Researcher: The target is pyrroloquinoline quinone biosynthesis protein D from Hyphomicrobiales.

Target sequence: MRPERITITPQCRPCLPRHVRLRFDDLRGTPIVLAPEKVLWPDEISAAILRLCDGTSSVAEIAAELARTYAAPVEEIETDILAFLQDWSDRLLINVNTDHRVSKARS

Starting nanobody, numbered sequentially along the chain: QVQLQESGGGLVQAGGSLRLSCAASGSFFSADNMGWYRQAPGKQREFVAISRSKKTDYAGSVKGRFTISRDNAKNTVYLQMNSLEPEDTAVYYCNVIRLDKEYWGQGTQVTVSA

Predicted starting complex, target first:
């Protein structure tokens, strides 16, 4: 019973699964996340993280961008982002796009 | 995780002032929403004040008498309470929202005597 949990690292490139969609509700002026069994109302920072989860940006790159946007220490932001994405990955609301399985070990 | 520790409550006569403090542990950044709620005996917990990164907001019953402020370098939010009335008697709770998670302190008692 040791499922192979995906561990989110700064080098991971997170993305939303096809069944999870981030939208903007123009009438309420707020972000919304649609998933098969629930609707989620992320806060401003959570939505900003999710908007950058496009499968091409690494967690480290996302942290650097948000540290600049929110005038915050990048190391602290990265720690919070890793914890947030780990929680979402554990709930199957985030996937990672990794080249390790398709042959490229580019770092 | 965030742990919150309130201080500054106590007994004060009507018309008096108190300053509450809430220190947050762990990392946070200036976009955290930090605020104060209160609960009087036999009543529901009610909103008092909130400090967002660029905006503050107050319950109507305290506007003009209470002032919320924050010191991001110390991870601390303050509530200056002036012109206190017996109706302000309550347990005051600090609240932080970070990445869609809500954290509460244990509360500090404020008692305003006539």
């Amino acid at each position: 019973m040791r499922p192979e949990r995906i561990t989110i690292t700064p080098q991971c490139r997170p993305c939303l699964p096809r069944h999870v969609r981030l939208r903007f509700d123009d009438l309420r002026g707020t972000p919304i996340v649609l998933a098969p069994e629930k609707v989620l109302w992320p806060d401003e920072i959570s939505a900003a993280i999710l908007r950058l989860c496009d499968g091409t940006s690494s967690v480290a790159e996302i942290a650097a961008e948000l540290a600049r946007t929110y005038a915050a220490p990048v190391e602290e932001i990265e720690t919070d982002i890793l914890a947030f994405l780990q929680d979402w990955s554990d709930r199957l609301l985030i996937n990672v796009n990794t080249d390790h399985r398709v042959s490229k070990a580019r770092s | 995780q965030v742990q919150l520790q309130e201080s500054g409550g106590g007994l004060v006569q009507a018309g008096g002032s108190l300053r509450l403090s809430c220190a947050a542990s762990g990392s946070f950044f200036s976009a955290d929403n930090m605020g104060w709620y209160r609960q009087a005996p036999g009543k529901q917990r009610e909103f008092v004040a909130i400090s967002r990164s660029k905006k503050t907001d107050y319950a109507g019953s305290v506007k003009g008498r209470f002032t919320i402020s924050r010191d991001n370098a110390k991870n601390t939010v303050y509530l200056q309470m002036n012109s206190l009335e017996p109706e302000d008697t309550a347990v005051y709770y600090c609240n932080v929202i970070r990445l869609d998670k809500e954290y509460w302190g244990q509360g500090t008692q404020v008692t305003v005597s006539a």

Modeller: All structures and effects on binding here come from prediction rather than laboratory measurement.

Researcher: The first mutant changes the binder's CDR1: F to W at position 29, D to F at 32 and N to Y at 33. Does it bind more tightly or more loosely than the start?

Modeller: Much more tightly, by prediction, so it becomes the running best. F29 has no stable contact, whereas W29 nestles against target I45, Y70, I77 and D80 and hydrogen-bonds to D80. Tryptophan plausibly suits this spot because it pairs a broad hydrophobic ring with an NH donor. Y33 newly reaches target D43 and E44, bonding to the E44 backbone, while position 32 stays out of contact. Binder R98 also gains a salt bridge to target D80. The mutations share the credit.

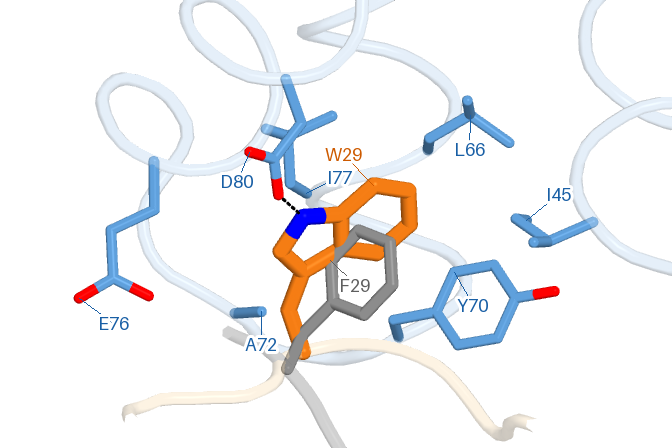
F to W at position 29 near target I45, Y70, I77 and D80, with the old side chain gray, the new one orange and target residues blue. Only one of the repeated predictions is pictured each time, with dashes for its possible hydrogen bonds; some don't hold up in repeat predictions, and the text doesn't count them.

Researcher: With S to G at position 30, F to P at 32 and K to R at 54, does the binder hold on more tightly?

Modeller: Yes, the predicted grip tightens, and this becomes the running best. G30 and P32 only graze the target, but binder W29 now also reaches target I49 and L66. Glycine's freedom and proline's rigidity may shape the loop to seat that ring better. In CDR2, R54 rests on target F24, a contact K54 lacks.

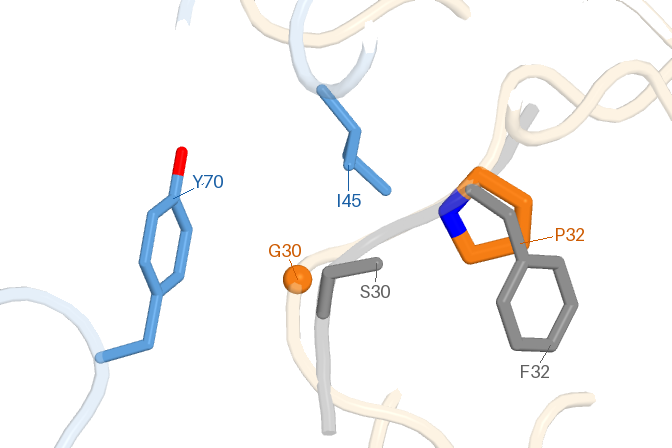
S to G at position 30 and F to P at 32, near target I45 and Y70.

Researcher: Is R to A at position 52, with R to E at 54 and L to F at 99, an upgrade?

Modeller: No, it is a large predicted downgrade. Positions 52 and 54 let go of target T30 and F24. In CDR3, F99 adds contacts with target I49 and F84, but neighbouring binder D100 loses F84 and a backbone hydrogen bond to target D43. The larger ring may disturb its neighbour, though the CDR2 losses could matter as much.

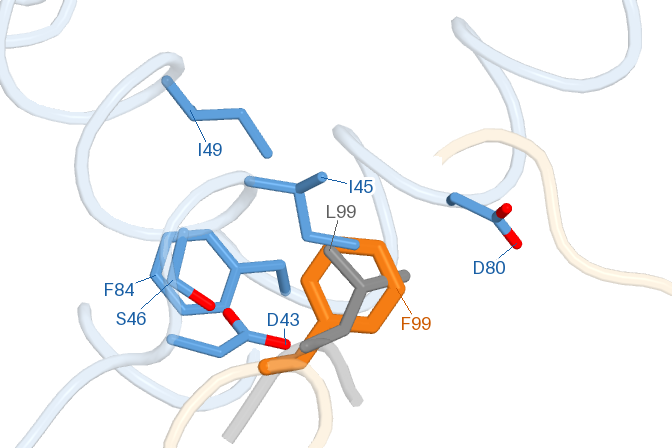
L to F at position 99, near target D43, I45, I49, D80 and F84.

Researcher: If I introduce W to F at position 29, A to G at 31 and L to G at 99, does binding go down?

Modeller: Yes, predicted binding drops sharply, and no reliable bound arrangement emerges. There are no new contacts to interpret, but in the running best W29 and L99 both lean on target I45 and D80. Shrinking both probably removes too much hydrophobic surface.

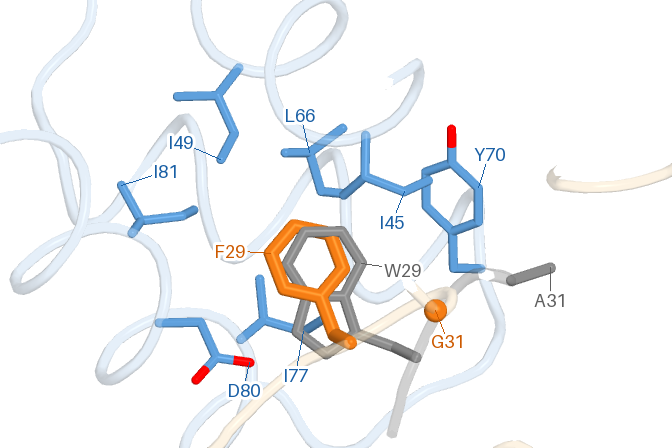
W to F at position 29 and A to G at 31, near target I45, Y70 and D80.

Researcher: Does binding rise after Y to N at position 33, R to A at 98 and D to N at 100?

Modeller: No, it falls steeply in the prediction. N33 keeps the hydrogen bond to the target E44 backbone, but A98 cannot form the salt bridge to target D80. N100 keeps backbone bonds to target D43 and S46 while losing the R91 salt bridge and the W88 hydrogen bond. Removing the charge near target D87 evidently does not compensate, which suggests the CDR3 charge pairs are valuable.

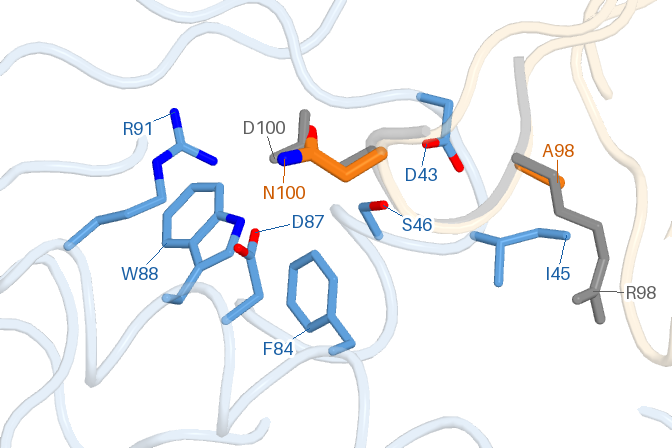
D to N at position 100 and R to A at 98, near target D43, S46, W88 and R91.

Researcher: Would binding suffer from W to F at position 29, A to G at 31 and K to S at 55?

Modeller: Yes, it is expected to suffer. F29 still meets target I45, Y70, I77 and D80, but misses I49, L66 and E76 and has no donor for D80. G31 loses a faint touch on target I45, and S55 loses the hydrogen bond to the target R28 backbone. The earlier mutant with F29 and G31 fares worse, which points to the value of binder L99, retained here.

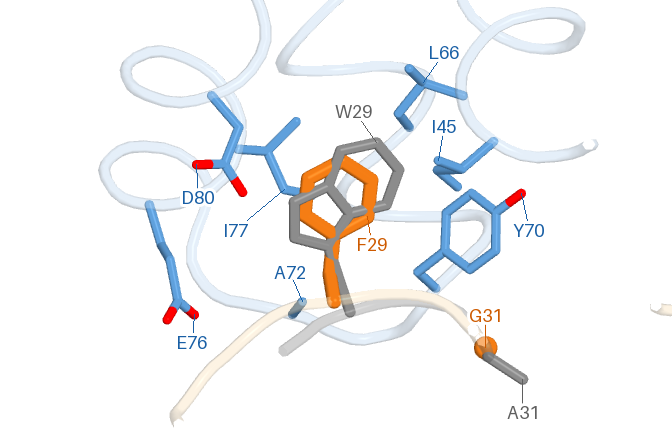
W to F at position 29 and A to G at 31, near target I45, Y70, I77 and D80.

Researcher: Is binding tighter or looser with P to D at position 32, Y to N at 33 and R to K at 54?

Modeller: Much looser, as modelled. N33 merely brushes target D43 and E44, without the backbone bond, and K54 leaves target F24. D32 brings a negative charge near target E44 and gives up proline's rigidity, and either could hurt.

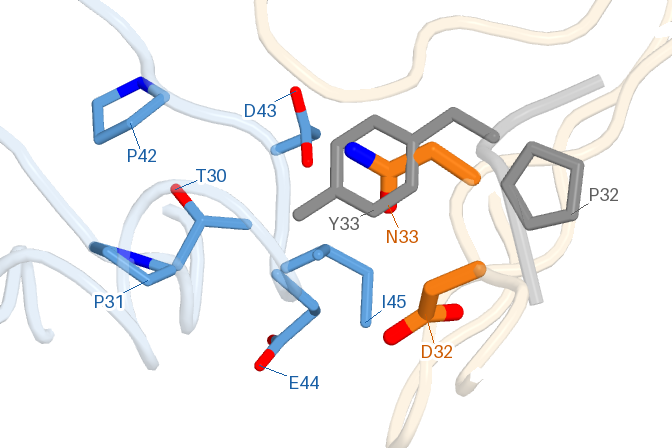
Y to N at position 33 and P to D at 32, near target D43, E44 and I45.

Researcher: Does P to L at position 32, with Y to E at 33 and R to H at 54, strengthen the grip?

Modeller: Seemingly not; the predicted grip stays similar, so the running best stands. E33 preserves the contact with target D43 and the bond to the E44 backbone, despite their like charges. L32 and H54 make no lasting contact, while binder K55 gains one with target G29. So neither a ring at 33 nor the contact with target F24 looks indispensable.

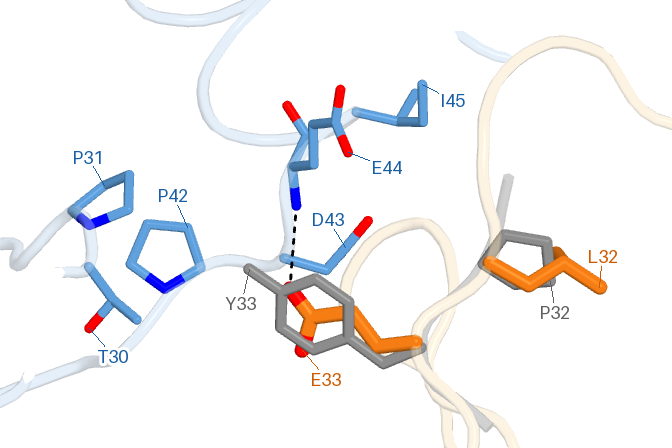
Y to E at position 33 and P to L at 32, near target D43, E44 and I45.

Researcher: Is S to D at position 27, with Y to R at 33 and L to Q at 99, an improvement?

Modeller: No, it is a major predicted downgrade, with no trustworthy pose. Judging from the running best, Q99 would put a polar amide against target I45, and D27 an acid near target E76. Both seem unfavorable, but their effects cannot be separated from that of R33.

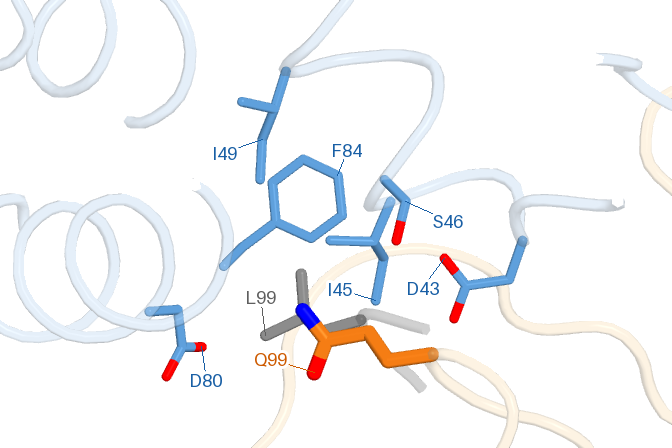
L to Q at position 99, near target D43, I45, D80 and F84.

Researcher: If I introduce Y to L at position 33, S to A at 53 and L to M at 99, does binding drop?

Modeller: Yes, it drops in the prediction. M99 keeps leucine's contacts and adds target F84, so the losses seem to lie elsewhere. L33 cannot donate a side-chain hydrogen bond and retains only target D43. A53 also loses serine's contact with target E44.

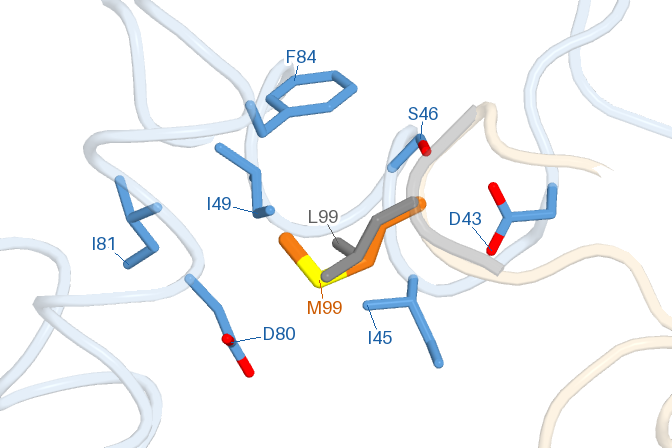
L to M at position 99, near target D43, I45, D80 and F84.

Researcher: Does binding rise after F to T at position 28, Y to L at 33 and K to R at 55?

Modeller: No, computed binding falls a long way. L33 comes off the target, R55 only skims target R28 without lysine's backbone bond, and binder W29 loses target I49. T28 grazes target E76 just as F28 does, so any cost there may concern loop shape.

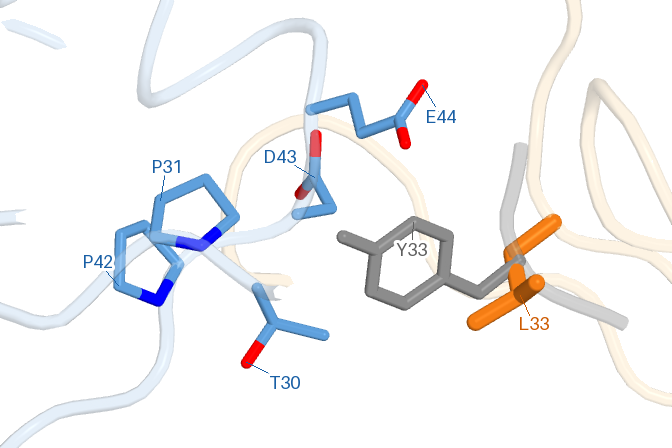
Y to L at position 33, near target P42, D43 and E44.

Researcher: Would G to Q at position 30, Y to N at 33 and R to T at 54 harm binding?

Modeller: Yes, the prediction is weaker binding. Q30 sits more fully against target I45 and Y70, but binder W29 loses target I49 and L66, perhaps because the added bulk unseats it. N33 loses target E44, and T54 loses target F24.

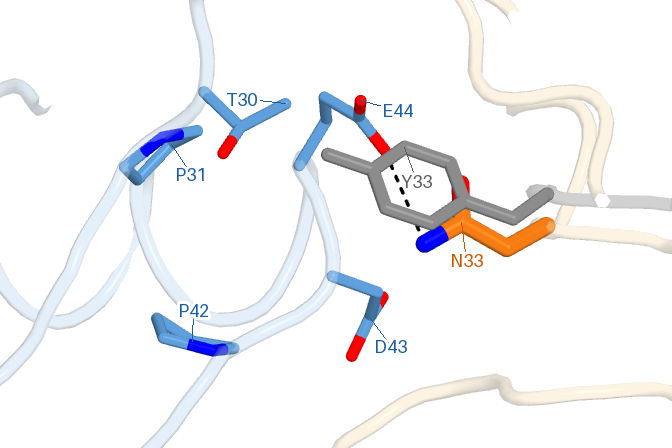
Y to N at position 33, near target P42, D43 and E44.

Researcher: Does the mutant with S to D at position 27, S to F at 53 and R to Y at 54 bind more tightly or more loosely?

Modeller: Far more loosely, by prediction, and the binder shifts on the target. F53 lies against target D80, whereas serine meets E44. D27 and Y54 find no stable partner, and binder D100 loses a backbone bond to target D43. The new CDR2 rings may not fit the original arrangement.

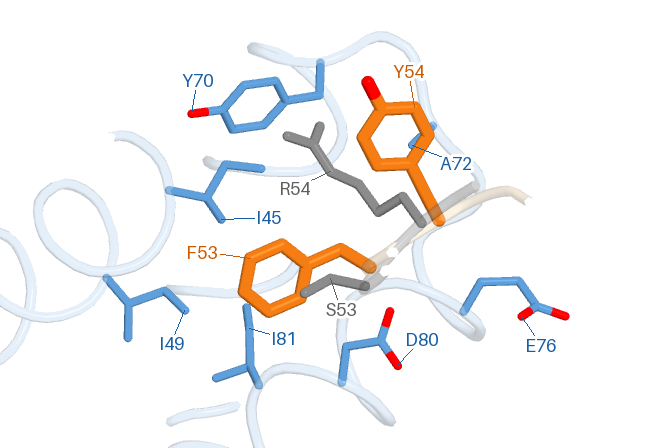
S to F at position 53 and R to Y at 54, with the old binder laid onto the new pose, near target I45, Y70 and D80.

Researcher: With G to Q at position 30, A to S at 31 and Y to R at 33, is the hold tighter?

Modeller: Seemingly not; the modelled hold loosens. R33 forms a salt bridge with target E44 but loses the backbone bond, and S31 slips off target I45. Q30 again meets target I45 and Y70 while binder W29 loses I49 and L66, supporting the idea that bulk at 30 hinders the tryptophan.

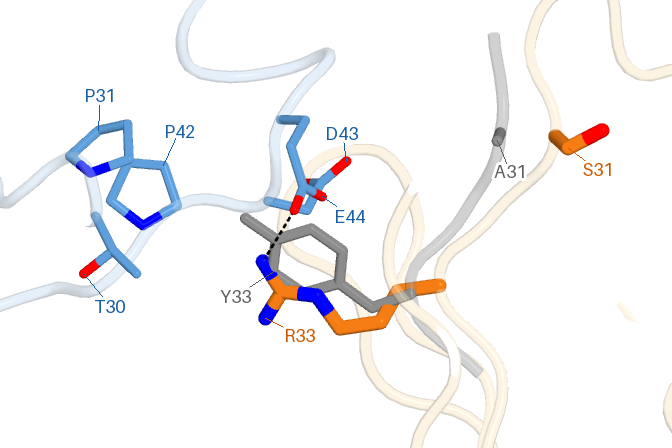
Y to R at position 33 and A to S at 31, near target D43 and E44.

Researcher: Is F to V at position 28, with A to G at 31 and Y to F at 33, an upgrade?

Modeller: No, it is a steep predicted downgrade. Lacking the hydroxyl, F33 touches target E44 without bonding to its backbone. V28 still grazes target E76, and G31 leaves I45. Binder S27 gains a hydrogen bond to target D80, but R98 loses its salt bridge there and W29 loses target I49, suggesting a wider disturbance.

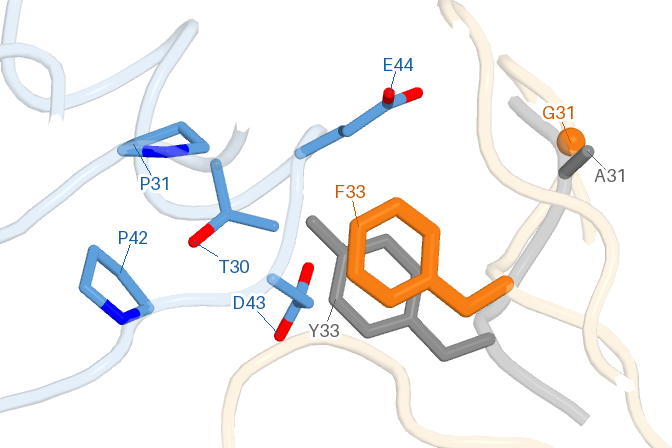
Y to F at position 33 and A to G at 31, near target D43 and E44.

Researcher: If I introduce F to Y at position 28, G to N at 30 and R to K at 54, does binding go down?

Modeller: Yes, predicted binding drops greatly. Y28 gains a hydrogen bond to target E44 and contact with Y70, but N30 and K54 are out of contact. Binder W29 loses target E76, and D100 loses target F84 and its backbone bond to S46. The new contacts may come at the expense of established ones.

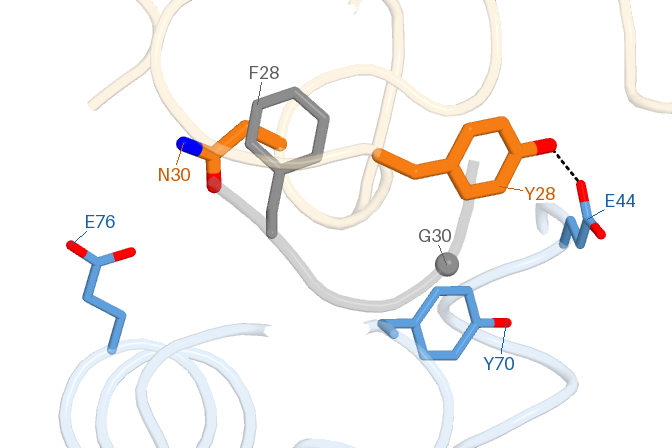
F to Y at position 28 and G to N at 30, with the old binder laid onto the new pose, near target E44, Y70 and E76.

Researcher: Which design is best overall?

Modeller: The second mutant, which carries W29, G30, P32, Y33 and R54. It is predicted to bind far better than the start, with a confidently modelled interface.

Its sequence: QVQLQESGGGLVQAGGSLRLSCAASGSFWGAPYMGWYRQAPGKQREFVAISRSRKTDYAGSVKGRFTISRDNAKNTVYLQMNSLEPEDTAVYYCNVIRLDKEYWGQGTQVTVSA

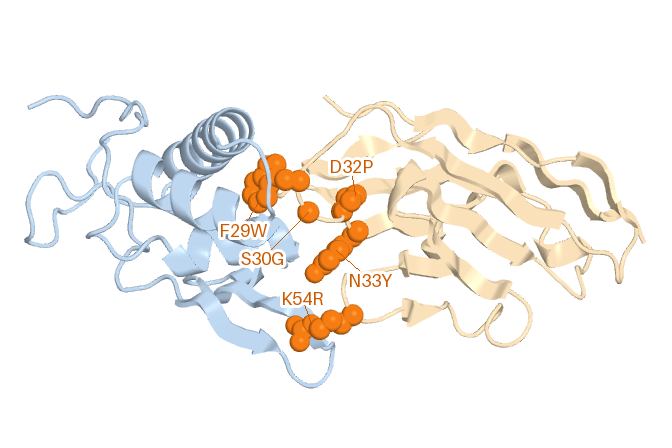
The whole final complex, with the target pale blue, the binder pale orange and side chains that differ from the start as orange spheres.

Researcher: What does this target want from a binder?

Modeller: The predictions favor tryptophan at binder position 29, covering target I45, I49, L66, Y70 and I77 while hydrogen-bonding to D80, with a small residue beside it at 30. Position 33 does best when it bonds to the target E44 backbone, as tyrosine does and glutamate can. In CDR3, they favor positive R98 opposite target D80, hydrophobic L99 against I45, and negative D100 pairing with R91 and W88, plus backbone bonds to D43 and S46. CDR2 adds support through R52, a small S53 and K55's bond to the target R28 backbone, while 54 seems to allow some variation.

Since the mutations come in groups, these individual roles are inferences. The predictions argue against shrinking 29, making 99 tiny or polar, neutralizing the CDR3 charges, replacing F28, putting rings at both 53 and 54, or adding contacts that dislodge W29 or D100.